Scientist: How does a small protein grip an exposed strand edge surrounded by arginines, where backbone groups need hydrogen-bond partners and charges compete with water? The target is an alphaproteobacterial protein containing an alkaline proteinase inhibitor/outer membrane lipoprotein Omp19 domain.

Target sequence: MPVAEQEEFVMPSGNIGCIFTPAGGTATYQPEDGGPELSCDIIAPRYVRATLGRSGVAMINREVRDPSCCSAAPVLEYGATWSGGPFSCISERTGLSCRRDDGHAFVLSRGRISAD

Starting minibinder: QSLLEEYVDYYLRLVEEEGSEDVDVQIEIVGGEVRVTFFDPEGEESEVELDEETSPAELARVLREALRAAGIEEGSPEARRLFARLAREEARRR

Co-folded model of the target and the binder:
């Protein structure tokens, strides 16, 4: 049986990048809550990781020890949307907004970080 | 909506519409807590935590500095309305 794969994308400037992990995880990564998981990193002005898991509020980590952003992943052009599992994101020049279908969300930009 | 949230939302709209890409300030809004971080040219960070007990005078001071760091002039009609409202709230406290 094939194992599900993570899905990656980056914003055009390369300052923000995301990794989606499907429910049940992958051969190499198992979310603590069992997934699905959307995890996005912003590099500047300081490195921050925002995560939406299976349930609950979006979490913000300002002390990332395992930086993973931002590889040569497909670019989510400004104005475009991405979706995977219960998550969706919209790429805009002002930043990246992502949400889970129950309404919990985060925003990453150079001037604003929010999570609820 | 609290006074703090109202003025932070107003500031964020100004930054989205009039701010430059070379912003020396970032605002974090997590779990109802607001943190404003200023980045100086030498890479040092200074942070101000804002909450519901922050006086209108202090909020005006922090937001004025944040607008300047974002490259937004205080003279715009929207900025003048923001600070006029904060001044009225401060006068009520006294």

Colleague: The binder's first strand pairs with target Gly111, Ile113 and Ala115, while its glutamates meet target Arg46, Arg62 and Arg112. Every structure and effect here is computed, with designs judged at the interface, and nothing is measured.

Scientist: Each step modifies the parent, the best design so far. What does E21L do? Binder Glu21, in a loop, grazes target Arg110.

Colleague: It is predicted to destabilize the complex, and no reliable binding mode emerges. Losing a negative charge near arginine may matter, though so faint a contact explains little.

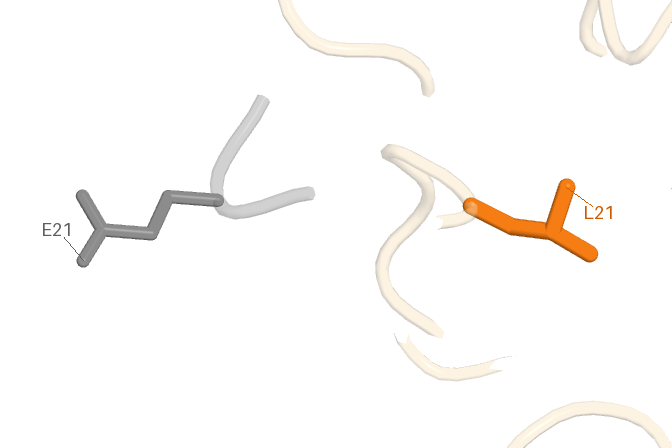
E21L is laid onto the parent's pose, old side chain gray and new orange, with no target residue (blue in close-ups) near enough to draw. These views use one predicted model apiece and draw its polar contacts as dashes; some don't hold up in repeat predictions, and the text doesn't count them.

Scientist: And I29M? Binder Ile29, in the first strand, makes backbone hydrogen bonds with target Ile113 and Ala115.

Colleague: The replacement is predicted to be deleterious, leaving the binder's placement uncertain. Methionine offers the same backbone groups, so perhaps its flexible side chain supports the strand less well.

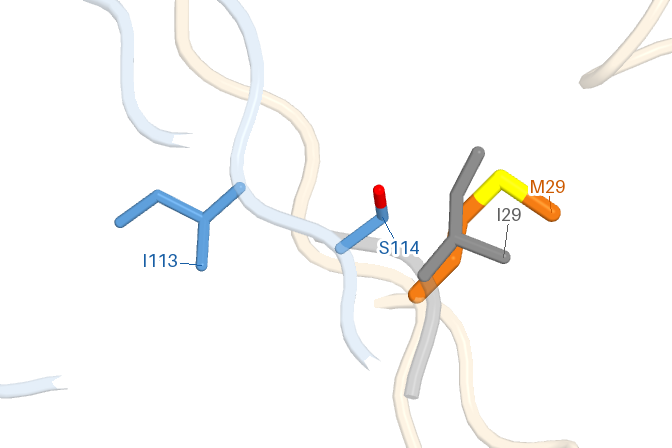
I29M is shown with target Ile113 and Ser114.

Scientist: What about I29L, at that same pairing position?

Colleague: That is predicted to be neutral, so the parent stays. The backbone bonds persist, suggesting that a compact, branched hydrocarbon suffices. Elsewhere, binder Val23 meets target Arg110, and binder Glu16 nears the like-charged target Glu92.

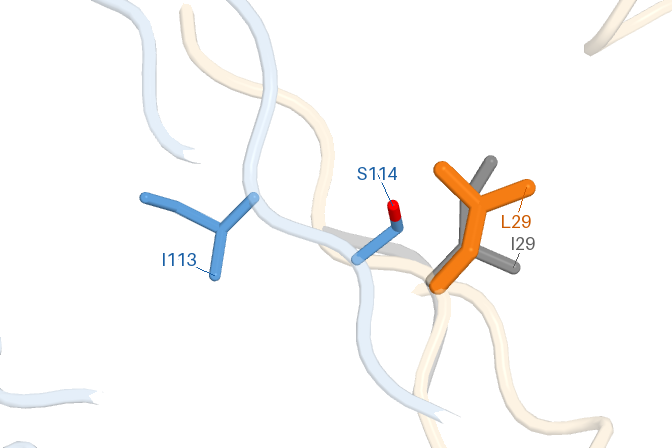
I29L appears beside target Ile113 and Ser114.

Scientist: Next is I27N. Binder Ile27 pairs its backbone with target Gly111 and Ile113.

Colleague: It is predicted to destabilize the complex severely, with no dependable docking. Asparagine is polar and a poor strand former, so it may unsettle the paired segment.

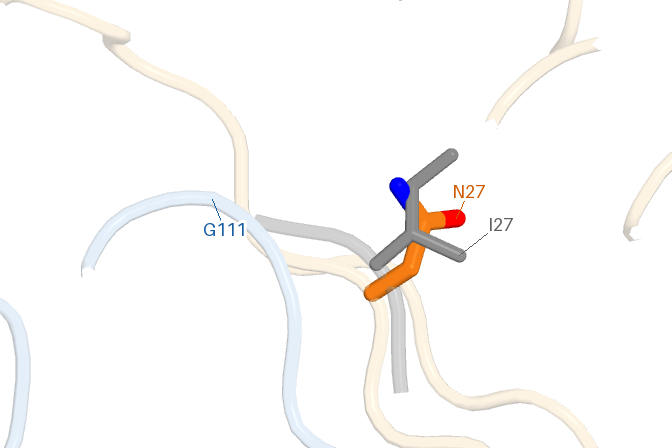
I27N is drawn with target Gly111.

Scientist: How does Q26E fare? On the first strand, binder Gln26 lies against target Pro45, Gly111 and Ile113, and hydrogen-bonds to the backbone of target Ser109 and Arg110.

Colleague: It is predicted to be strongly deleterious, and the binder finds no convincing position. Despite the nearby arginines, a charge probably sits badly against nonpolar groups and backbone carbonyls.

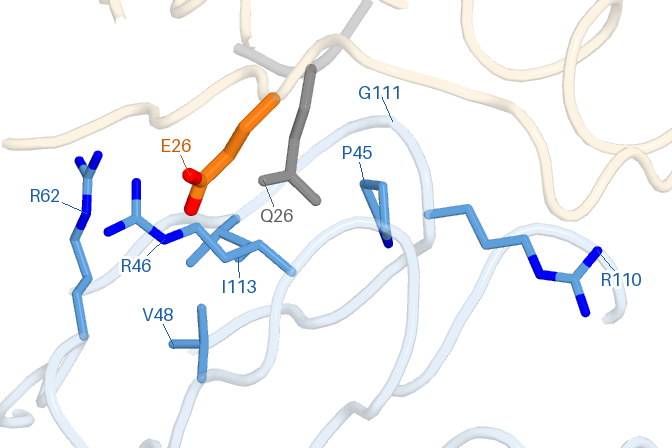
Q26E is shown among target Pro45, Arg46, Arg110, Gly111 and Ile113.

Scientist: What of P41E? Binder Pro41 is in a loop, without lasting target contact.

Colleague: This is predicted to stabilize the complex, and it enters the parent. Glu41 makes no lasting contact either, so contacts cannot explain the gain. Added negative charge or a freer loop might contribute.

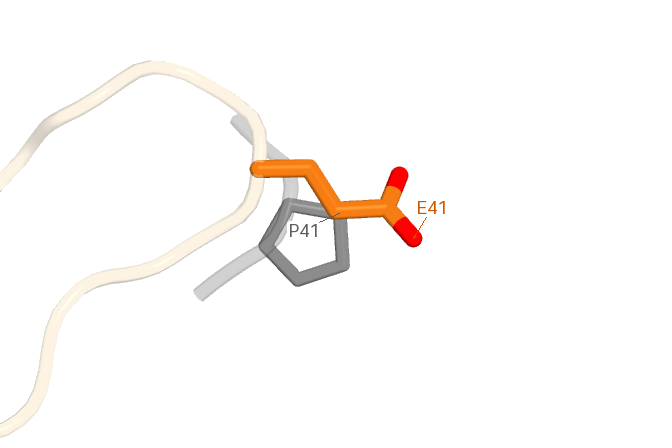
P41E is shown with no target residue close enough to draw.

Scientist: Now E28D. In the first strand, binder Glu28 forms salt bridges with target Arg46 and Arg62, and rests against Arg62 and Ile113.

Colleague: The step is predicted to destabilize the complex greatly, and no credible arrangement remains. Aspartate keeps the charge, but is shorter and less suited to strands, so it may misplace its carboxylate.

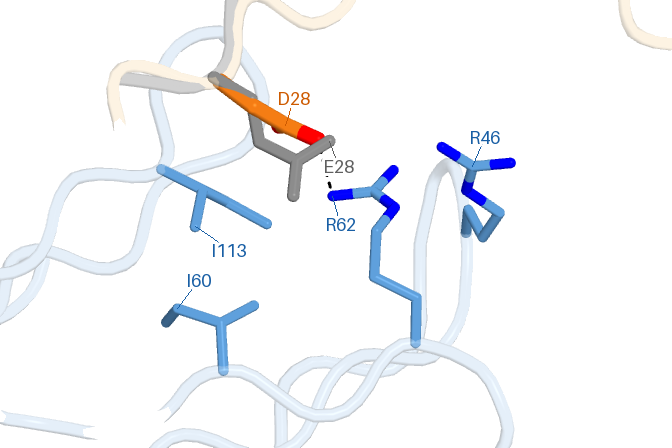
E28D appears with target Arg46, Ile60, Arg62 and Ile113.

Scientist: And V23P? Binder Val23, in the loop before that strand, just brushes target Arg110.

Colleague: It is predicted to be beneficial and is carried forward alongside P41E. Pro23 settles against target Arg110, and binder Asp22 gains a salt bridge to it. Proline's ring restricts the backbone, plausibly holding the loop in a useful shape.

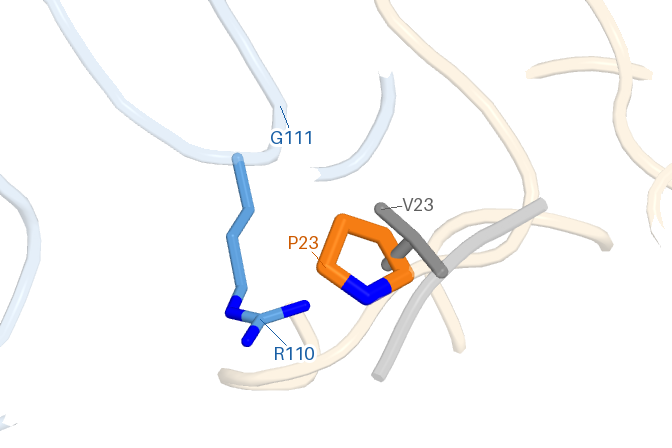
V23P is drawn beside target Arg110 and Gly111.

Scientist: What happens with E45K? Binder Glu45, in the third strand, has a salt bridge to target Arg46.

Colleague: This is predicted to be highly deleterious, leaving the complex poorly defined. Lysine likely turns attraction into repulsion at an arginine that binder Glu28 and Glu47 also engage.

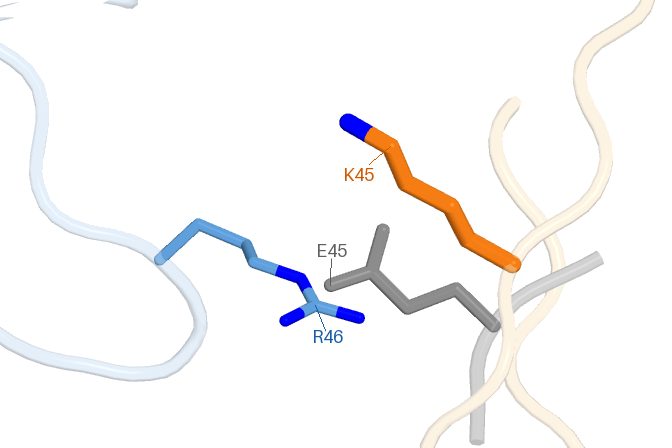
E45K is shown with target Arg46.

Scientist: Consider Q26M. Binder Gln26 still has its hydrogen bonds to the target loop, and touches target Pro45, Gly111, Arg112 and Ile113.

Colleague: It is predicted to leave stability about the same and is not kept. Met26 contacts target Pro45, Arg46, Gly111 and Ile113 without those hydrogen bonds, while binder Glu28 loses touch with Ile113. Nonpolar contact may compensate for the lost bonds.

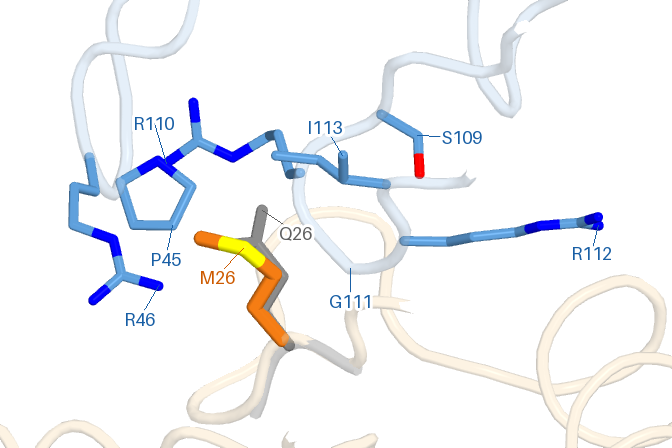
Q26M sits among target Pro45, Arg46 and Ser109 through Ile113.

Scientist: How about V30Y? Binder Val30, late in the first strand, leans on target Ile60.

Colleague: The effect is predicted to be neutral, so valine stays. Tyr30 reaches target Met59, Ile60 and Ala115, but the broader contact apparently adds little.

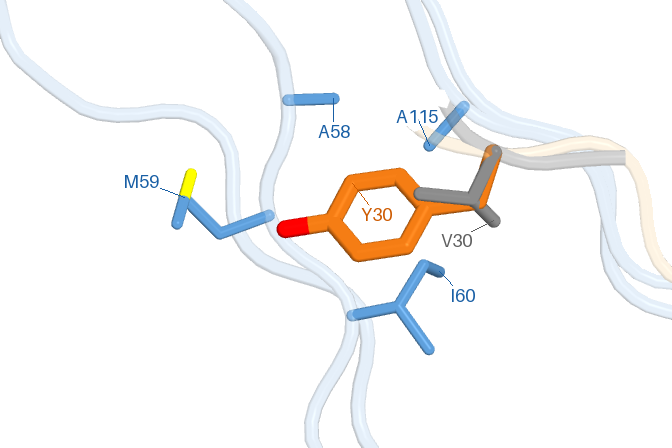
V30Y appears with target Ala58, Met59, Ile60 and Ala115.

Scientist: And I29Y, where binder Ile29 pairs with target Ile113 and Ala115?

Colleague: That replacement is predicted to destabilize the complex. Tyr29 keeps the backbone bond to Ile113 but loses Ala115, although binder Thr37 gains contact with target Arg46. Taken with methionine and leucine, this suggests that longer or bulkier side chains disturb the pairing.

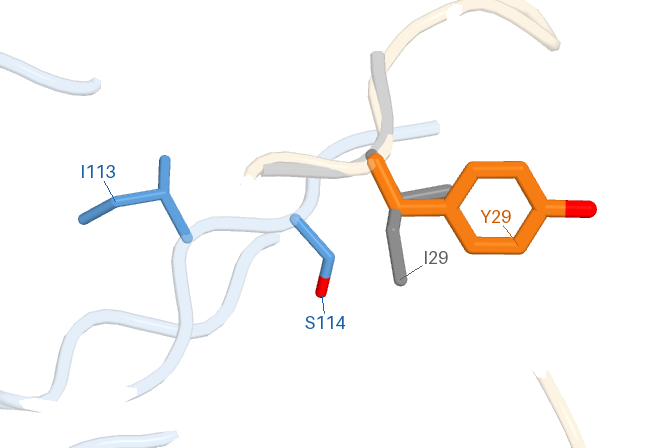
I29Y is shown beside target Ile113 and Ser114.

Scientist: What does G31M do? Binder Gly31, in the following loop, skims target Ala115.

Colleague: It is predicted to be neutral, and the parent stands. Met31 reaches target Val57, a contact perhaps too peripheral to matter.

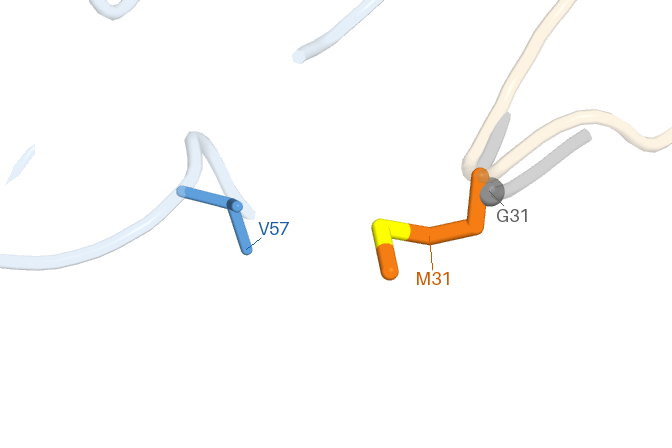
G31M is drawn with target Val57.

Scientist: Then Q26L, again replacing the binder glutamine that hydrogen-bonds to target Ser109 and Arg110?

Colleague: This step is predicted to stabilize the complex, and it joins P41E and V23P. Leu26 gives up those bonds but keeps contact with target Pro45, Gly111, Arg112 and Ile113; binder Glu28 again loses Ile113. Leucine probably fits this patch with less flexibility than methionine and without glutamate's cost of shedding water.

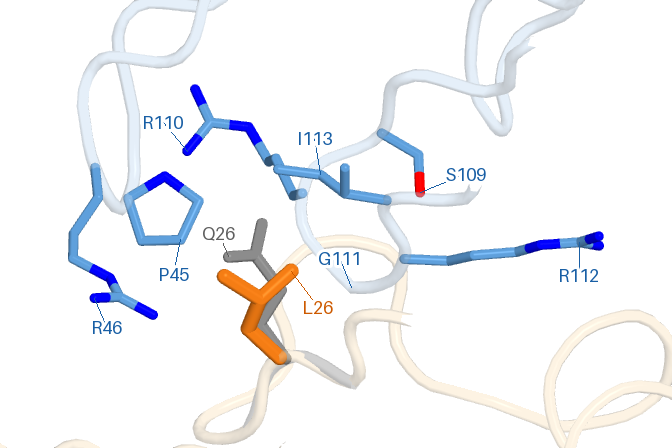
Q26L lies among target Pro45, Arg46 and Ser109 through Ile113.

Scientist: What about L12A? Binder Leu12, in the first helix, rests against target Arg112.

Colleague: It is predicted to be deleterious. Ala12 still touches Arg112, which gains a salt bridge from binder Glu16 and contact with binder Ile29, while binder Glu28 gains contact with target Arg62. These additions don't explain the decline; alanine may simply cover less of the arginine's hydrocarbon stem.

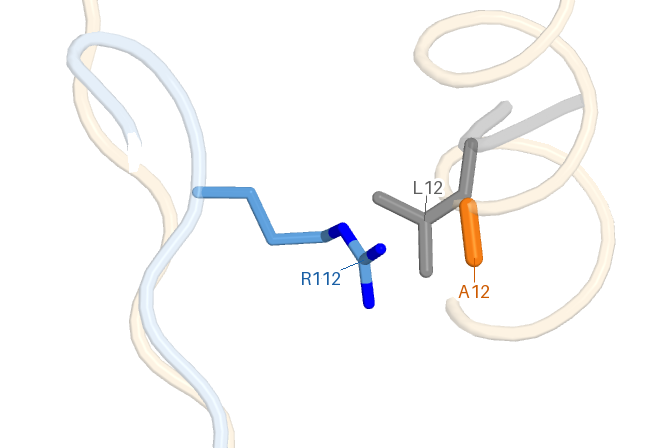
L12A is shown with target Arg112.

Scientist: And E28G, at the binder glutamate bridging target Arg46 and Arg62?

Colleague: The replacement is predicted to destabilize the complex. Gly28 only grazes target Arg62 and Ile113. The salt bridges vanish, as do binder Thr37's hydrogen bond to Arg46 and binder Arg35's like-charge approach to it. Together with aspartate, this suggests that both charge and reach matter.

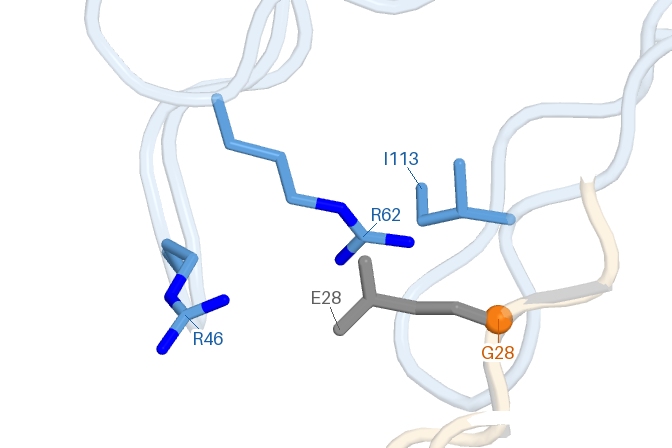
E28G appears with target Arg46, Arg62 and Ile113.

Scientist: How does D22N fare? Binder Asp22 makes the loop's salt bridge to target Arg110.

Colleague: It is predicted to be neutral, so aspartate remains. Asn22 hardly meets Arg110, and binder Arg35 no longer sits near target Arg46. The bridge may be worth little, or reduced repulsion may offset its loss.

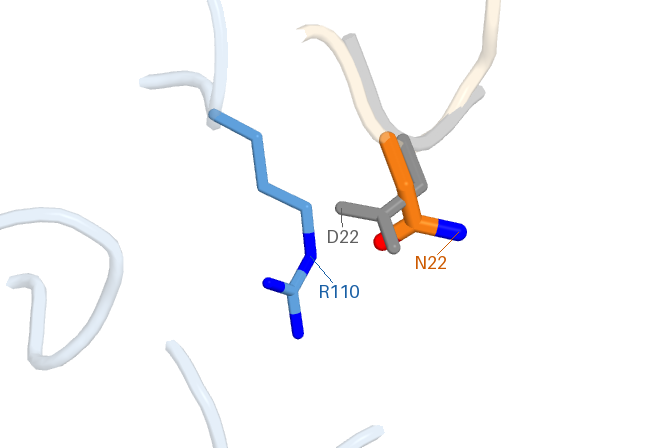
D22N is drawn beside target Arg110.

Scientist: What of V30S, where binder Val30 contacts target Ile60?

Colleague: Stability is predicted to be essentially unchanged, and the parent stays. Ser30 lightly brushes target Ile60 and Ala115, while binder Arg35 gains contact with target Arg62 and leaves Arg46. With tyrosine also neutral, this position seems tolerant.

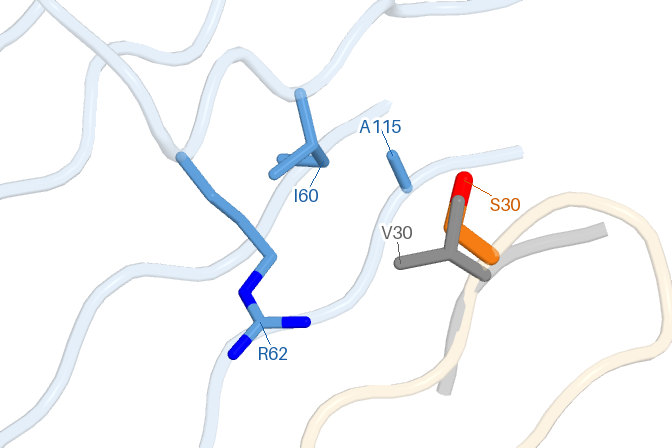
V30S is shown with target Ile60, Arg62 and Ala115.

Scientist: Which design comes out best overall?

Colleague: V23P+Q26L+P41E, which is predicted to stabilize the complex greatly relative to the start, with a confidently modelled interface.

Final sequence: QSLLEEYVDYYLRLVEEEGSEDPDVLIEIVGGEVRVTFFDEEGEESEVELDEETSPAELARVLREALRAAGIEEGSPEARRLFARLAREEARRR

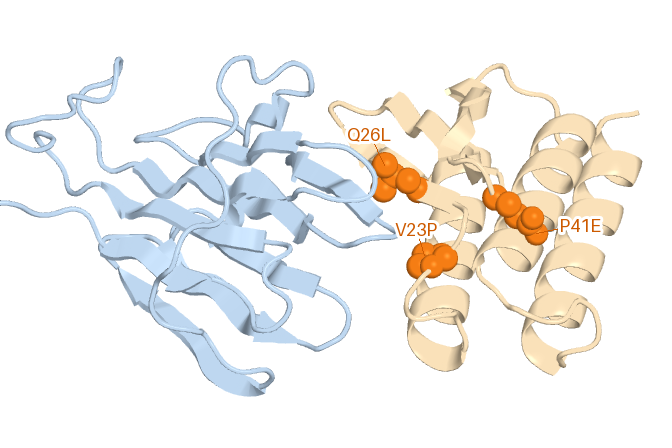
The final complex shows the target in pale blue and the binder in pale orange, with side chains that differ from the start as orange spheres.

Scientist: So what does this target want from a binder?

Colleague: The predictions favor a strand paired with target Gly111, Ile113 and Ala115, with isoleucine at binder position 27 and isoleucine or leucine at 29. Binder Leu26 suits the patch around target Pro45 and Ile113, Leu12 covers target Arg112, and Pro23 meets target Arg110. They favor binder Glu28 reaching target Arg46 and Arg62, and Glu45 facing Arg46. Binder Glu41 helps for unclear reasons, while positions 22, 30 and 31 tolerate the replacements tried.

On the binder, the predictions argue against negative charge at 26, asparagine at 27, methionine or tyrosine at 29, lysine at 45, leucine at 21, and shortening the side chain at 12 or 28.